Designing a nanobody against a DUF5678 domain-containing protein

Target, a DUF5678 domain-containing protein from Alphaproteobacteria (possibly one domain of it): MDIEREKREVDRNYGVFMPRLAEFLPDHRDQWALMRDGEVLGFYEKPGEAIDEARSRFADEIFSLQEVTDERIDLGFYSHVAIH

Starting nanobody binder, numbered sequentially along the chain: DVQLVESGGGSVQAGGSLRLSCAASGKLYSDDAIGWFRQAPGKEREGVAAGLVGYRFIYYADSVKGRFTVSLDNAENTVYLQMNSLKPEDTALYYCAALLPSSSRFRRASGYDYWGQGTQVTVSS

Backbone model:
Amino acid sequence: MDIEREKREVDRNYGVFMPRLAEFLPDHRDQWALMRDGEVLGFYEKPGEAIDEARSRFADEIFSLQEVTDERIDLGFYSHVAIH
Amino acid sequence: DVQLVESGGGSVQAGGSLRLSCAASGKLYSDDAIGWFRQAPGKEREGVAAGLVGYRFIYYADSVKGRFTVSLDNAENTVYLQMNSLKPEDTALYYCAALLPSSSRFRRASGYDYWGQGTQVTVSS
């Protein structure tokens, strides 16, 4: 697993997503955008749905989710977590 | 309903480590959200880390990224927050919170329905 590749993917996608937020809000508010390689691949009602889709398509798990909201967000970055 | 009980807080010198635990009463499902939040005196409560229990997908605050790690023990129904390289600015009352089932709001404190009583972390310089 390449931590730096994951961080670059998240940073790239965030930089592409935020300038376009106003475009997404009318139709996708409170949905989750699945992103990879700077492209929006789809919008999902629940983050688990987006994660399931991404993992079925991308064995390397290089993707990010971006919440479609203009509310203040406490948490902006993700990382993998160990589950026993 | 779920009840959350935090433990593991304490005092530590800057650069030290602590591990917080959040024991949940009741079963946590894969799309439930569990999170850690903190509040220092005179400041707004802020998110530390939160994510989906069964998906290994956790969001972290920028200020703790690389230093704090969340893990889950399904058998014990317990979520942990490992805090390394602690700084005085990490001093706060730390809360565990849950949103059952998760929604788009799990990355912010206002989205959570269930809260523990908190455990104090004090980092001295």
């Amino acid at each position: 697993m390449d931590i730096e590749r994951e961080k670059r993917e998240v940073d790239r996608n965030y930089g592409v997503f935020m300038p376009r937020l106003a475009e997404f809000l009318p139709d996708h508010r409170d949905q989750w955008a699945l992103m990879r390689d700077g492209e929006v691949l789809g919008f999902y009602e629940k983050p688990g749905e987006a994660i399931d889709e991404a993992r079925s398509r991308f064995a390397d798990e290089i993707f990010s989710l971006q919440e479609v909201t203009d509310e203040r967000i406490d948490l902006g970055f993700y990382s993998h977590v160990a589950i026993h | 309903d779920v009840q959350l009980v935090e433990s593991g807080g304490g005092s530590v010198q800057a650069g030290g480590s602590l591990r917080l635990s959040c024991a949940a009463s009741g079963k946590l499902y894969s799309d439930d959200a569990i999170g850690w939040f903190r509040q220092a005196p005179g400041k707004e409560r802020e998110g530390v880390a939160a994510g989906l229990v069964g998906y290994r997908f956790i969001y972290y605050a920028d200020s703790v990224k690389g230093r704090f790690t969340v893990s889950l023990d399904n058998a014990e129904n317990t979520v942990y927050l490992q805090m390394n390289s602690l700084k005085p600015e990490d001093t706060a009352l730390y809360y565990c919170a849950a949103l059952l089932p998760s929604s788009s709001r799990f990355r912010r404190a206002s989205g959570y329905d269930y809260w523990g009583q908190g455990t104090q972390v004090t980092v001295s310089s």

All structures and binding outcomes here are computational predictions, not experimental measurements.

1. Q: What happens when the binder changes from F to L at position 106 and R to Y at position 108, both in CDR3? A: The variant underperforms the starting design in silico, so the start remains the baseline. Binder F106 rests against target W32 and P47, while binder R108 forms salt bridges with target E67 and E71 and touches I73. The variant cannot be placed reliably. Losing a positive charge beside two glutamates is a plausible cost, though the smaller side chain at 106 may also matter.

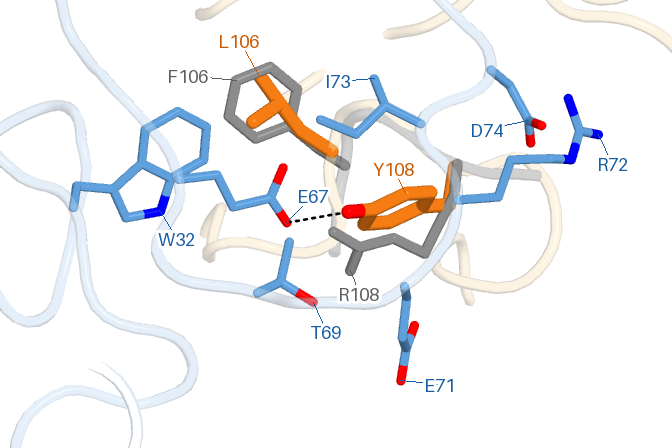
F to L at position 106 and R to Y at position 108 near target W32, E67, E71 and I73, with old side chains gray, new ones orange and target residues blue. Each close-up shows one of several predicted models, with close polar atoms joined by dashes; some don't hold up in repeat predictions, and the text doesn't count them.

2. Q: What about Y to F at position 59 in CDR2, with S to R at position 104 in CDR3? A: The pair is predicted to be advantageous and becomes the baseline. Binder F59 gives up a hydrogen bond to the target's L65 backbone but keeps target W32, L75 and Y78 and adds F77, a nonpolar setting suited to phenylalanine. Where binder S104 leans on target W32, R104 makes a salt bridge with target E45 and hydrogen bonds to W32 and the D30 backbone. Binder R105 also gains a salt bridge with target D30. Either edit could supply the benefit.

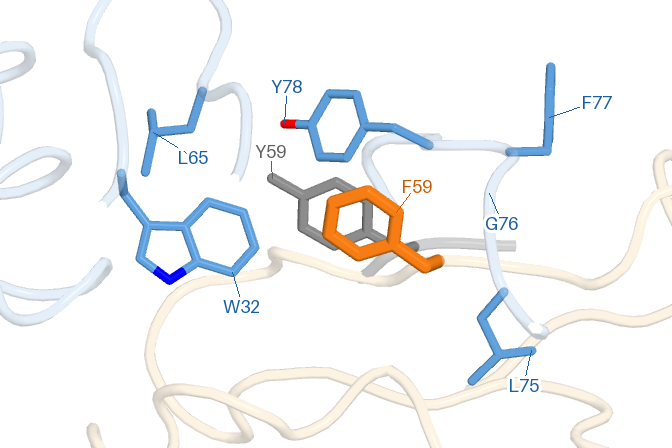
Y to F at position 59, among target W32, L65, L75, F77 and Y78.

3. Q: How does the binder respond to I to Y at position 58 in CDR2 and R to P at position 105 in CDR3? A: It underperforms badly in silico, and the baseline stays. Binder I58 pairs its backbone with that of target S79, whereas Y58 only grazes target V81. Proline removes the salt bridges from binder R105 to target D30 and E71 and may constrain the loop. The binder shifts, and its Y55 loses contact with target D52.

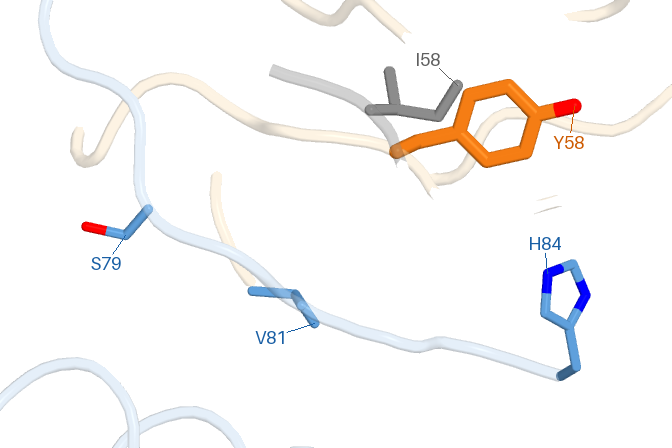
I to Y at position 58, beside target S79, V81 and H84.

4. Q: What follows from R to I at position 107 and R to Y at position 108, both in CDR3? A: These edits are predicted to be severely damaging and are dropped. In the baseline, both arginines pair with target E67; binder R108 also reaches target E71, and binder R107 hydrogen bonds to the target's L75 backbone. No dependable bound arrangement emerges, plausibly because neither replacement complements this acidic patch.

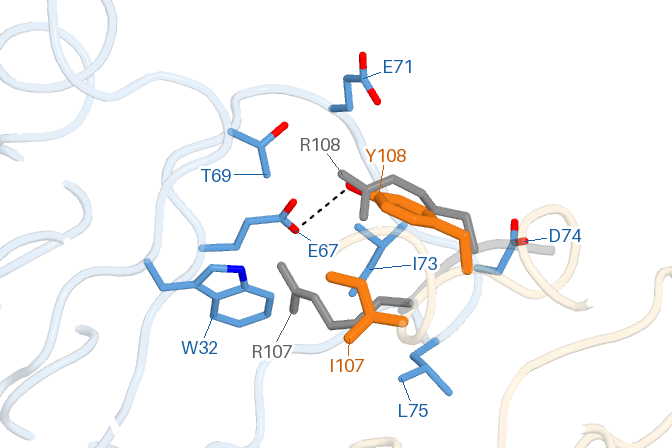
R to I at position 107 and R to Y at position 108, near target E67, E71, I73 and L75.

5. Q: What is the effect of F to G at position 57 and F to D at position 59, both in CDR2? A: The variant greatly underperforms in silico, leaving the baseline unchanged. Between them, the two rings cover target W32, P47, I51, L65, L75, F77 and Y78. The new contacts are uncertain, but glycine has no side chain to fill the space, and aspartate would bring a charge against a largely nonpolar surface.

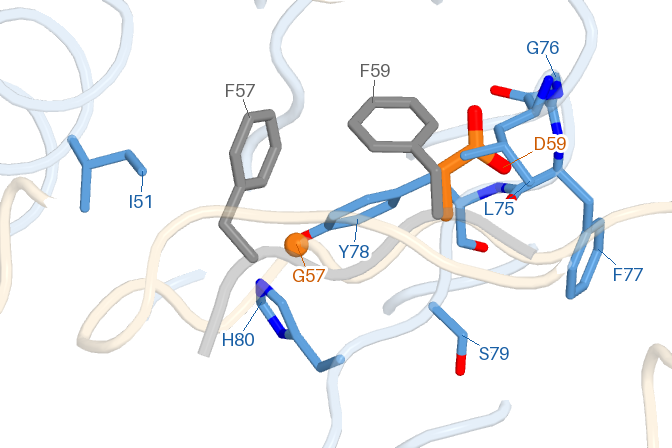
F to G at position 57 and F to D at position 59, overlaid on the baseline pose near target I51, L75, F77 and Y78.

6. Q: How do I to L at position 58 and F to Y at position 106 fare? A: They are predicted to be highly damaging, and neither is kept. The baseline has binder I58 bonded to the target's S79 backbone and binder F106 against target W32. The variant has no trustworthy placement. Both replacements could in principle make the same interactions, so the contacts do not explain the large loss.

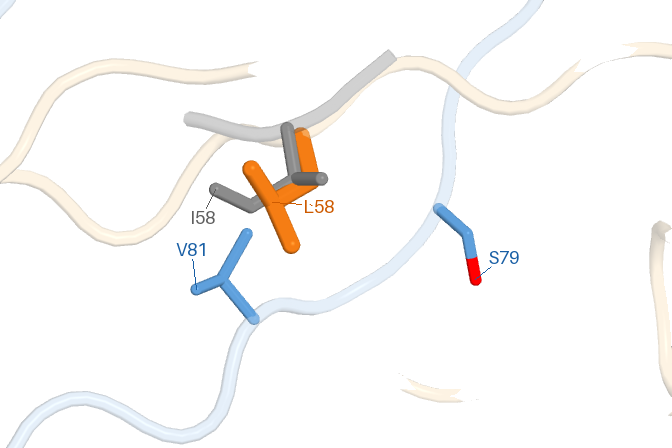
I to L at position 58, beside target S79 and V81.

7. Q: What comes of R to G at position 56 in CDR2 and S to N at position 103 in CDR3? A: The pair is predicted to be tolerated, with essentially no change, and the baseline is retained. Binder R56 lies against target A82 and I83, while G56 only brushes target S79 and V81. Binder position 103 goes from a faint touch on target P47 to no lasting contact. Neither original side chain appears essential.

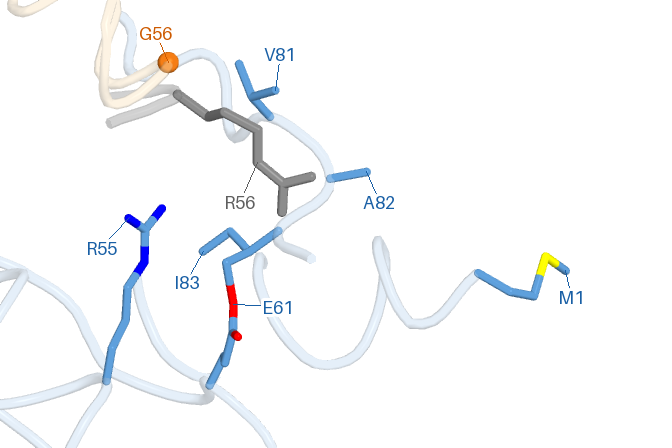
R to G at position 56, near target R55, E61, V81, A82 and I83.

8. Q: What about Y to F at position 55 in CDR2, with R to M at position 108? A: In silico, this variant underperforms by a wide margin and is set aside. Binder Y55 sits against target G48 and I51 and hydrogen bonds to D52. Phenylalanine lacks its hydroxyl, and methionine cannot reproduce the salt bridges from binder R108 to target E67 and E71. Either loss could matter, but the variant's position on the target is unresolved.

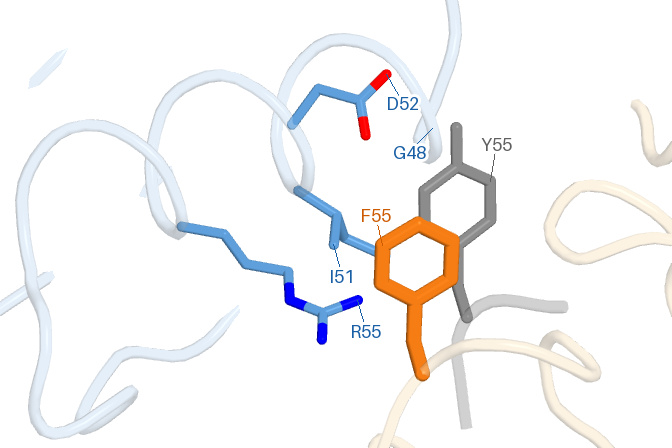
Y to F at position 55, beside target G48, I51, D52 and R55.

9. Q: What happens with R to Y at position 105 and A to F at position 109, both in CDR3? A: The combination is predicted to be damaging, so the baseline stands. Binder Y105 makes no lasting contact where arginine pairs with target D30 and E71, and binder R104 loses its salt bridge with target E45. Binder F109 turns a slight touch on target D74 into a hydrogen bond through its own backbone, apparently too little to offset the lost charge pairs.

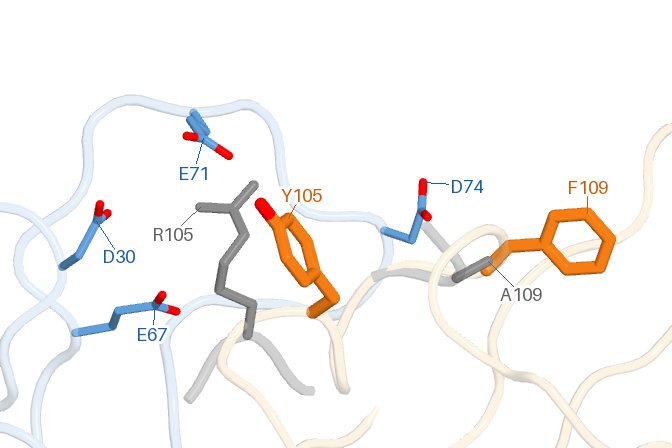
R to Y at position 105 and A to F at position 109, near target D30, E71 and D74.

10. Q: How does R to G at position 56 fare alongside L to K at position 99 in CDR3? A: This variant outperforms the baseline in silico and replaces it. Glycine gives up the contacts of binder R56 with target A82 and I83, and neither residue at binder position 99 steadily touches the target. Elsewhere, binder R108 gains a hydrogen bond to target T69. Variant 7 shares the glycine without a gain, which hints at a role for binder K99, but the contacts offer no direct explanation.

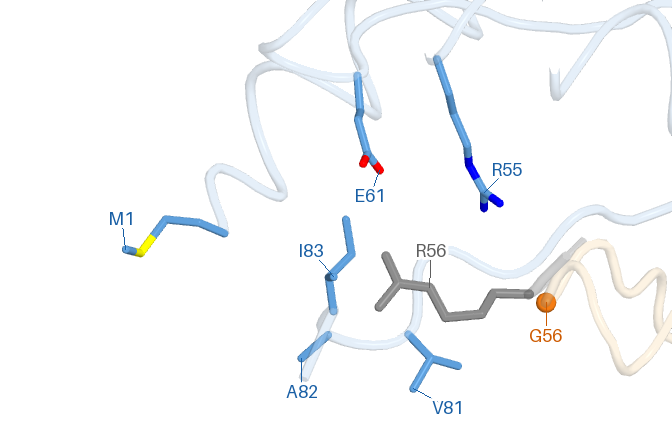
R to G at position 56, with target R55, E61, A82 and I83.

11. Q: What results from Y to K at position 55 and A to I at position 109? A: The edits are predicted to be advantageous, and both join the baseline. Binder K55 keeps the contacts with target G48, I51 and R55 while exchanging a hydrogen bond to target D52 for a salt bridge. Lysine seems well suited here, offering a nonpolar stem and a positive tip. Binder L72 gains a backbone bond with target A82. Binder position 109 has no stable contact before or after, though an indirect contribution remains possible.

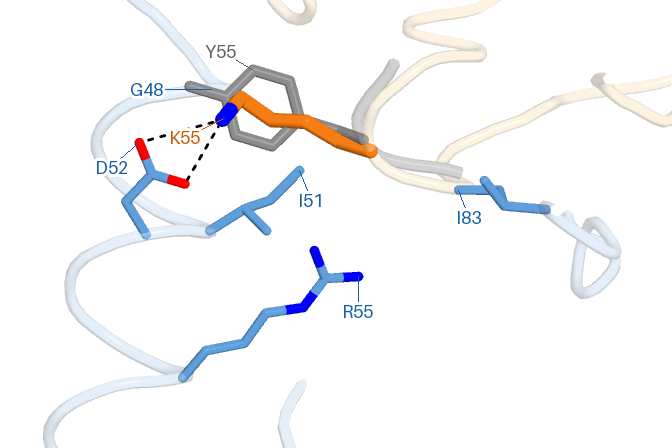
Y to K at position 55, beside target G48, I51, D52 and R55.

12. Q: What about G to D at position 54 in CDR2, with F to I at position 59? A: The variant underperforms in silico and is not carried forward. Binder G54 skims target I83, and D54 finds no steady partner. Binder I59 keeps target W32 and F77 and adds V81, but loses L75, G76 and Y78. The backbone bond from binder I58 to target S79 also disappears. A branched side chain may cover this surface less well than a flat ring.

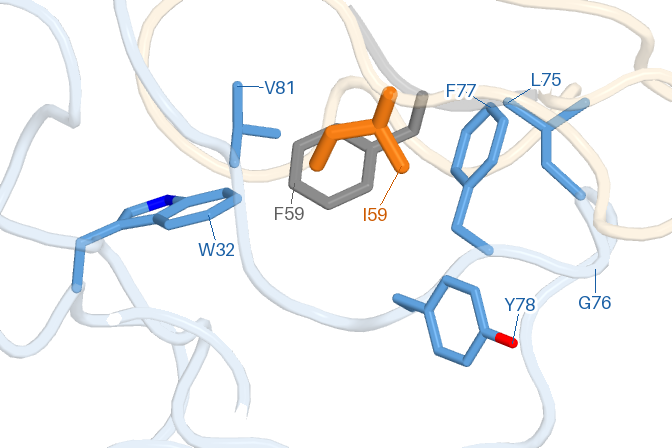
F to I at position 59, among target W32, L75, F77, Y78 and V81.

13. Q: How does the binder respond to R to G at position 104 and R to F at position 107? A: The change is predicted to be very damaging, and the baseline holds. The salt bridges from binder R104 to target E45 and from binder R107 to target E67 both vanish. In a shifted pose, binder G104 hydrogen bonds to target W32, and binder F107 meets target W32, I73, F77 and H80. The new packing seems a poor substitute for charge pairing.

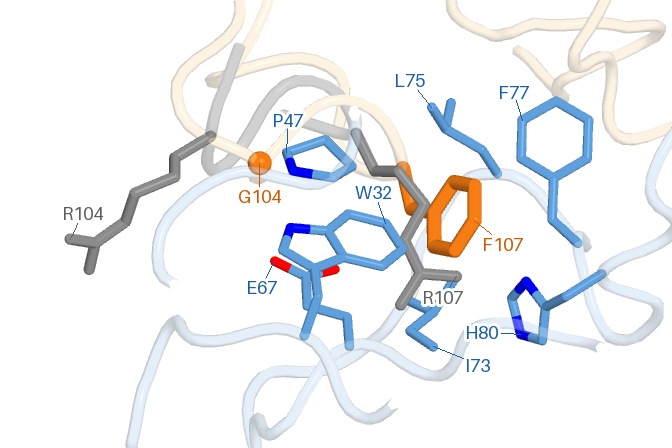
R to G at position 104 and R to F at position 107, near target W32, E67, I73, F77 and H80.

14. Q: What follows from G to S at position 56 and I to V at position 58? A: The variant underperforms heavily in silico and is discarded. Binder S56 adds backbone hydrogen bonds with target R55 and A82 where glycine makes only glancing contacts. Binder V58 pairs with the backbone of target H80 instead of S79, and binder F59 loses target L75 and G76. This suggests that the target segment slips by one residue into a less favorable alignment.

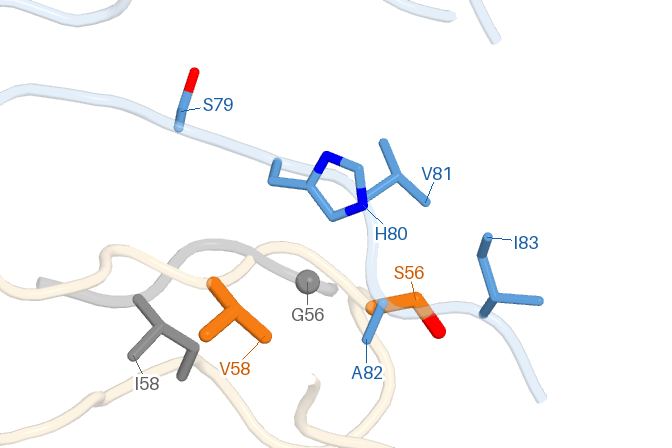
G to S at position 56 and I to V at position 58, along target S79, H80, V81 and A82.

15. Q: What is the effect of G to L at position 56 and F to Y at position 57? A: Together they are predicted to be damaging, so the baseline is kept. Unlike glycine, binder L56 bonds to the target's A82 backbone and touches H84. Binder Y57 hydrogen bonds to target S79 and the L65 backbone but leaves W32 and Y78. Binder I58 loses its backbone pairing, and binder F59 loses target L75 and G76. The added bonds apparently come at the expense of the existing fit.

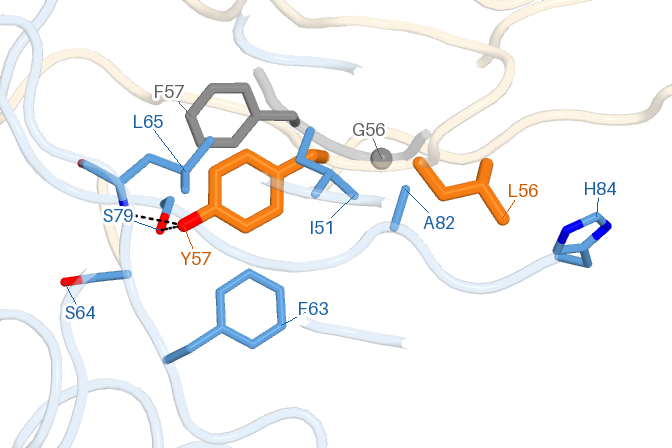
G to L at position 56 and F to Y at position 57, near target I51, L65, S79, A82 and H84.

16. Q: What comes of L to Y at position 52 in CDR2 and R to Y at position 107? A: This pair sharply underperforms in silico and is dropped. Binder L52 rests on target P47, while binder R107 pairs with target E67 and lies along I73 and L75. With no reliable model of the new complex, crowding at 52 and lost charge at 107 are only possible causes.

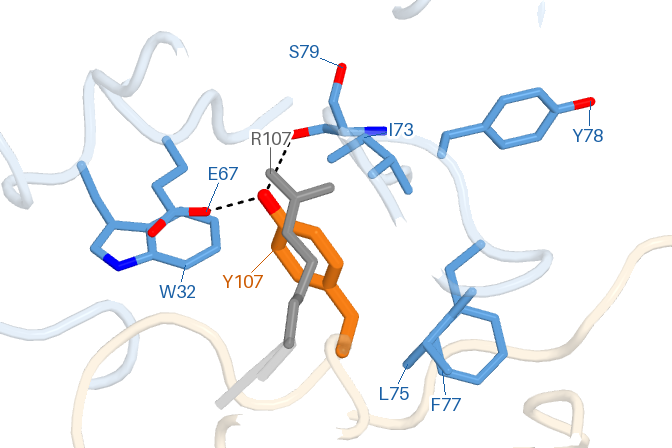
R to Y at position 107, near target W32, E67, I73 and L75.

17. Q: How do I to Y at position 58 and R to G at position 104 fare? A: They are predicted to be strongly damaging, leaving the baseline in place. Binder Y58 loses the backbone bond with target S79 and scarcely reaches V81, while binder G104 gives up the bonds to target D30 and E45. The binder moves, and its F57 and F59 lose part of their packing. Both edits may contribute.

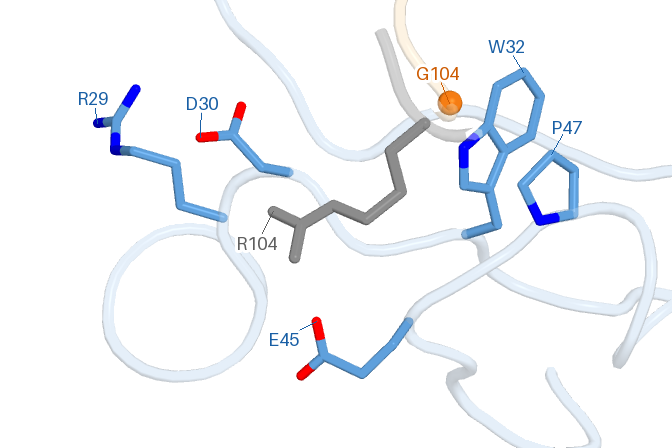
R to G at position 104, near target D30, W32, E45 and P47.

18. Q: What happens with A to F at position 50 in CDR2 and K to H at position 55? A: In silico, the variant falls far short of the baseline and is not adopted. Binder A50 lightly touches target L75, but the larger F50 finds no stable contact. Binder H55 keeps target G48, I51 and R55 yet loses the D52 salt bridge, consistent with histidine being mostly neutral. The pose changes and binder I58 parts from target S79, which could reflect either added bulk or lost charge.

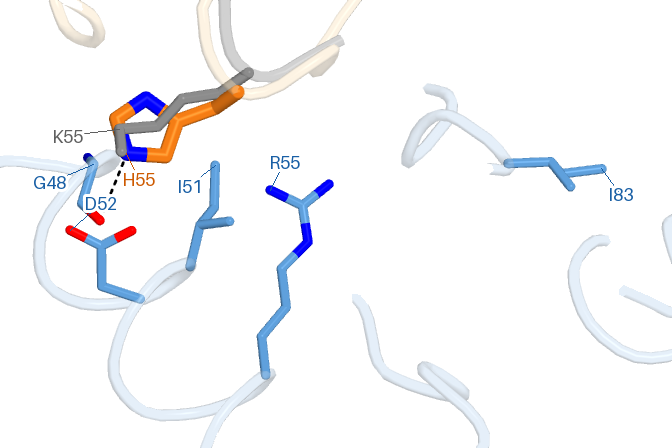
K to H at position 55, beside target G48, I51, D52 and R55.

The best design overall is variant 11, which carries Y to K at position 55, R to G at position 56, Y to F at position 59, L to K at position 99, S to R at position 104 and A to I at position 109. It far outperforms the start in silico, and its interface is predicted with moderate confidence.

Final sequence: DVQLVESGGGSVQAGGSLRLSCAASGKLYSDDAIGWFRQAPGKEREGVAAGLVGKGFIFYADSVKGRFTVSLDNAENTVYLQMNSLKPEDTALYYCAAKLPSSRRFRRISGYDYWGQGTQVTVSS

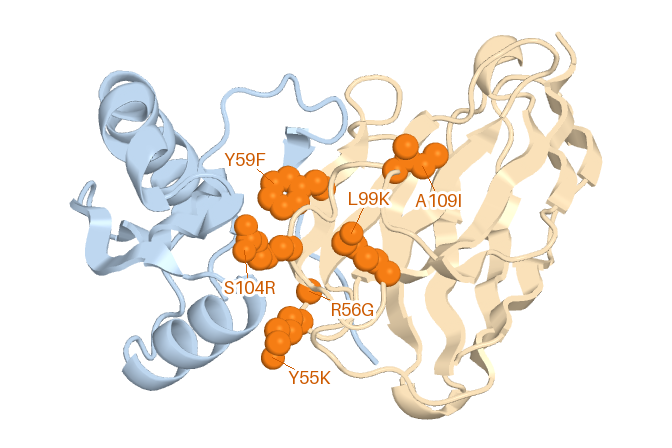
The final complex, with the target pale blue, the binder pale orange and side chains that differ from the start as orange spheres.

For this target, the predictions favor a CDR2 that covers the nonpolar surface around target W32, I51, L65, L75, F77 and Y78. Binder F57 and F59 supply the rings, L52 covers target P47, and lysine at binder position 55 pairs with target D52. Binder I58 and framework residues Y60 and L72 hold the target's G76 to H84 segment through backbone hydrogen bonds. In CDR3, the predictions favor arginines facing the target's acids: position 104 with target E45, 105 with D30 and E71, 107 with E67, and 108 with E67 and E71. Between them, binder F106 rests on target W32.

Because the edits come in pairs, individual effects remain inferences. Still, the predictions argue against neutralizing those arginines, removing the rings at binder positions 57 and 59, or replacing binder I58, even with leucine or valine. They also disfavor new contacts that come with a disturbed backbone pairing around target S79.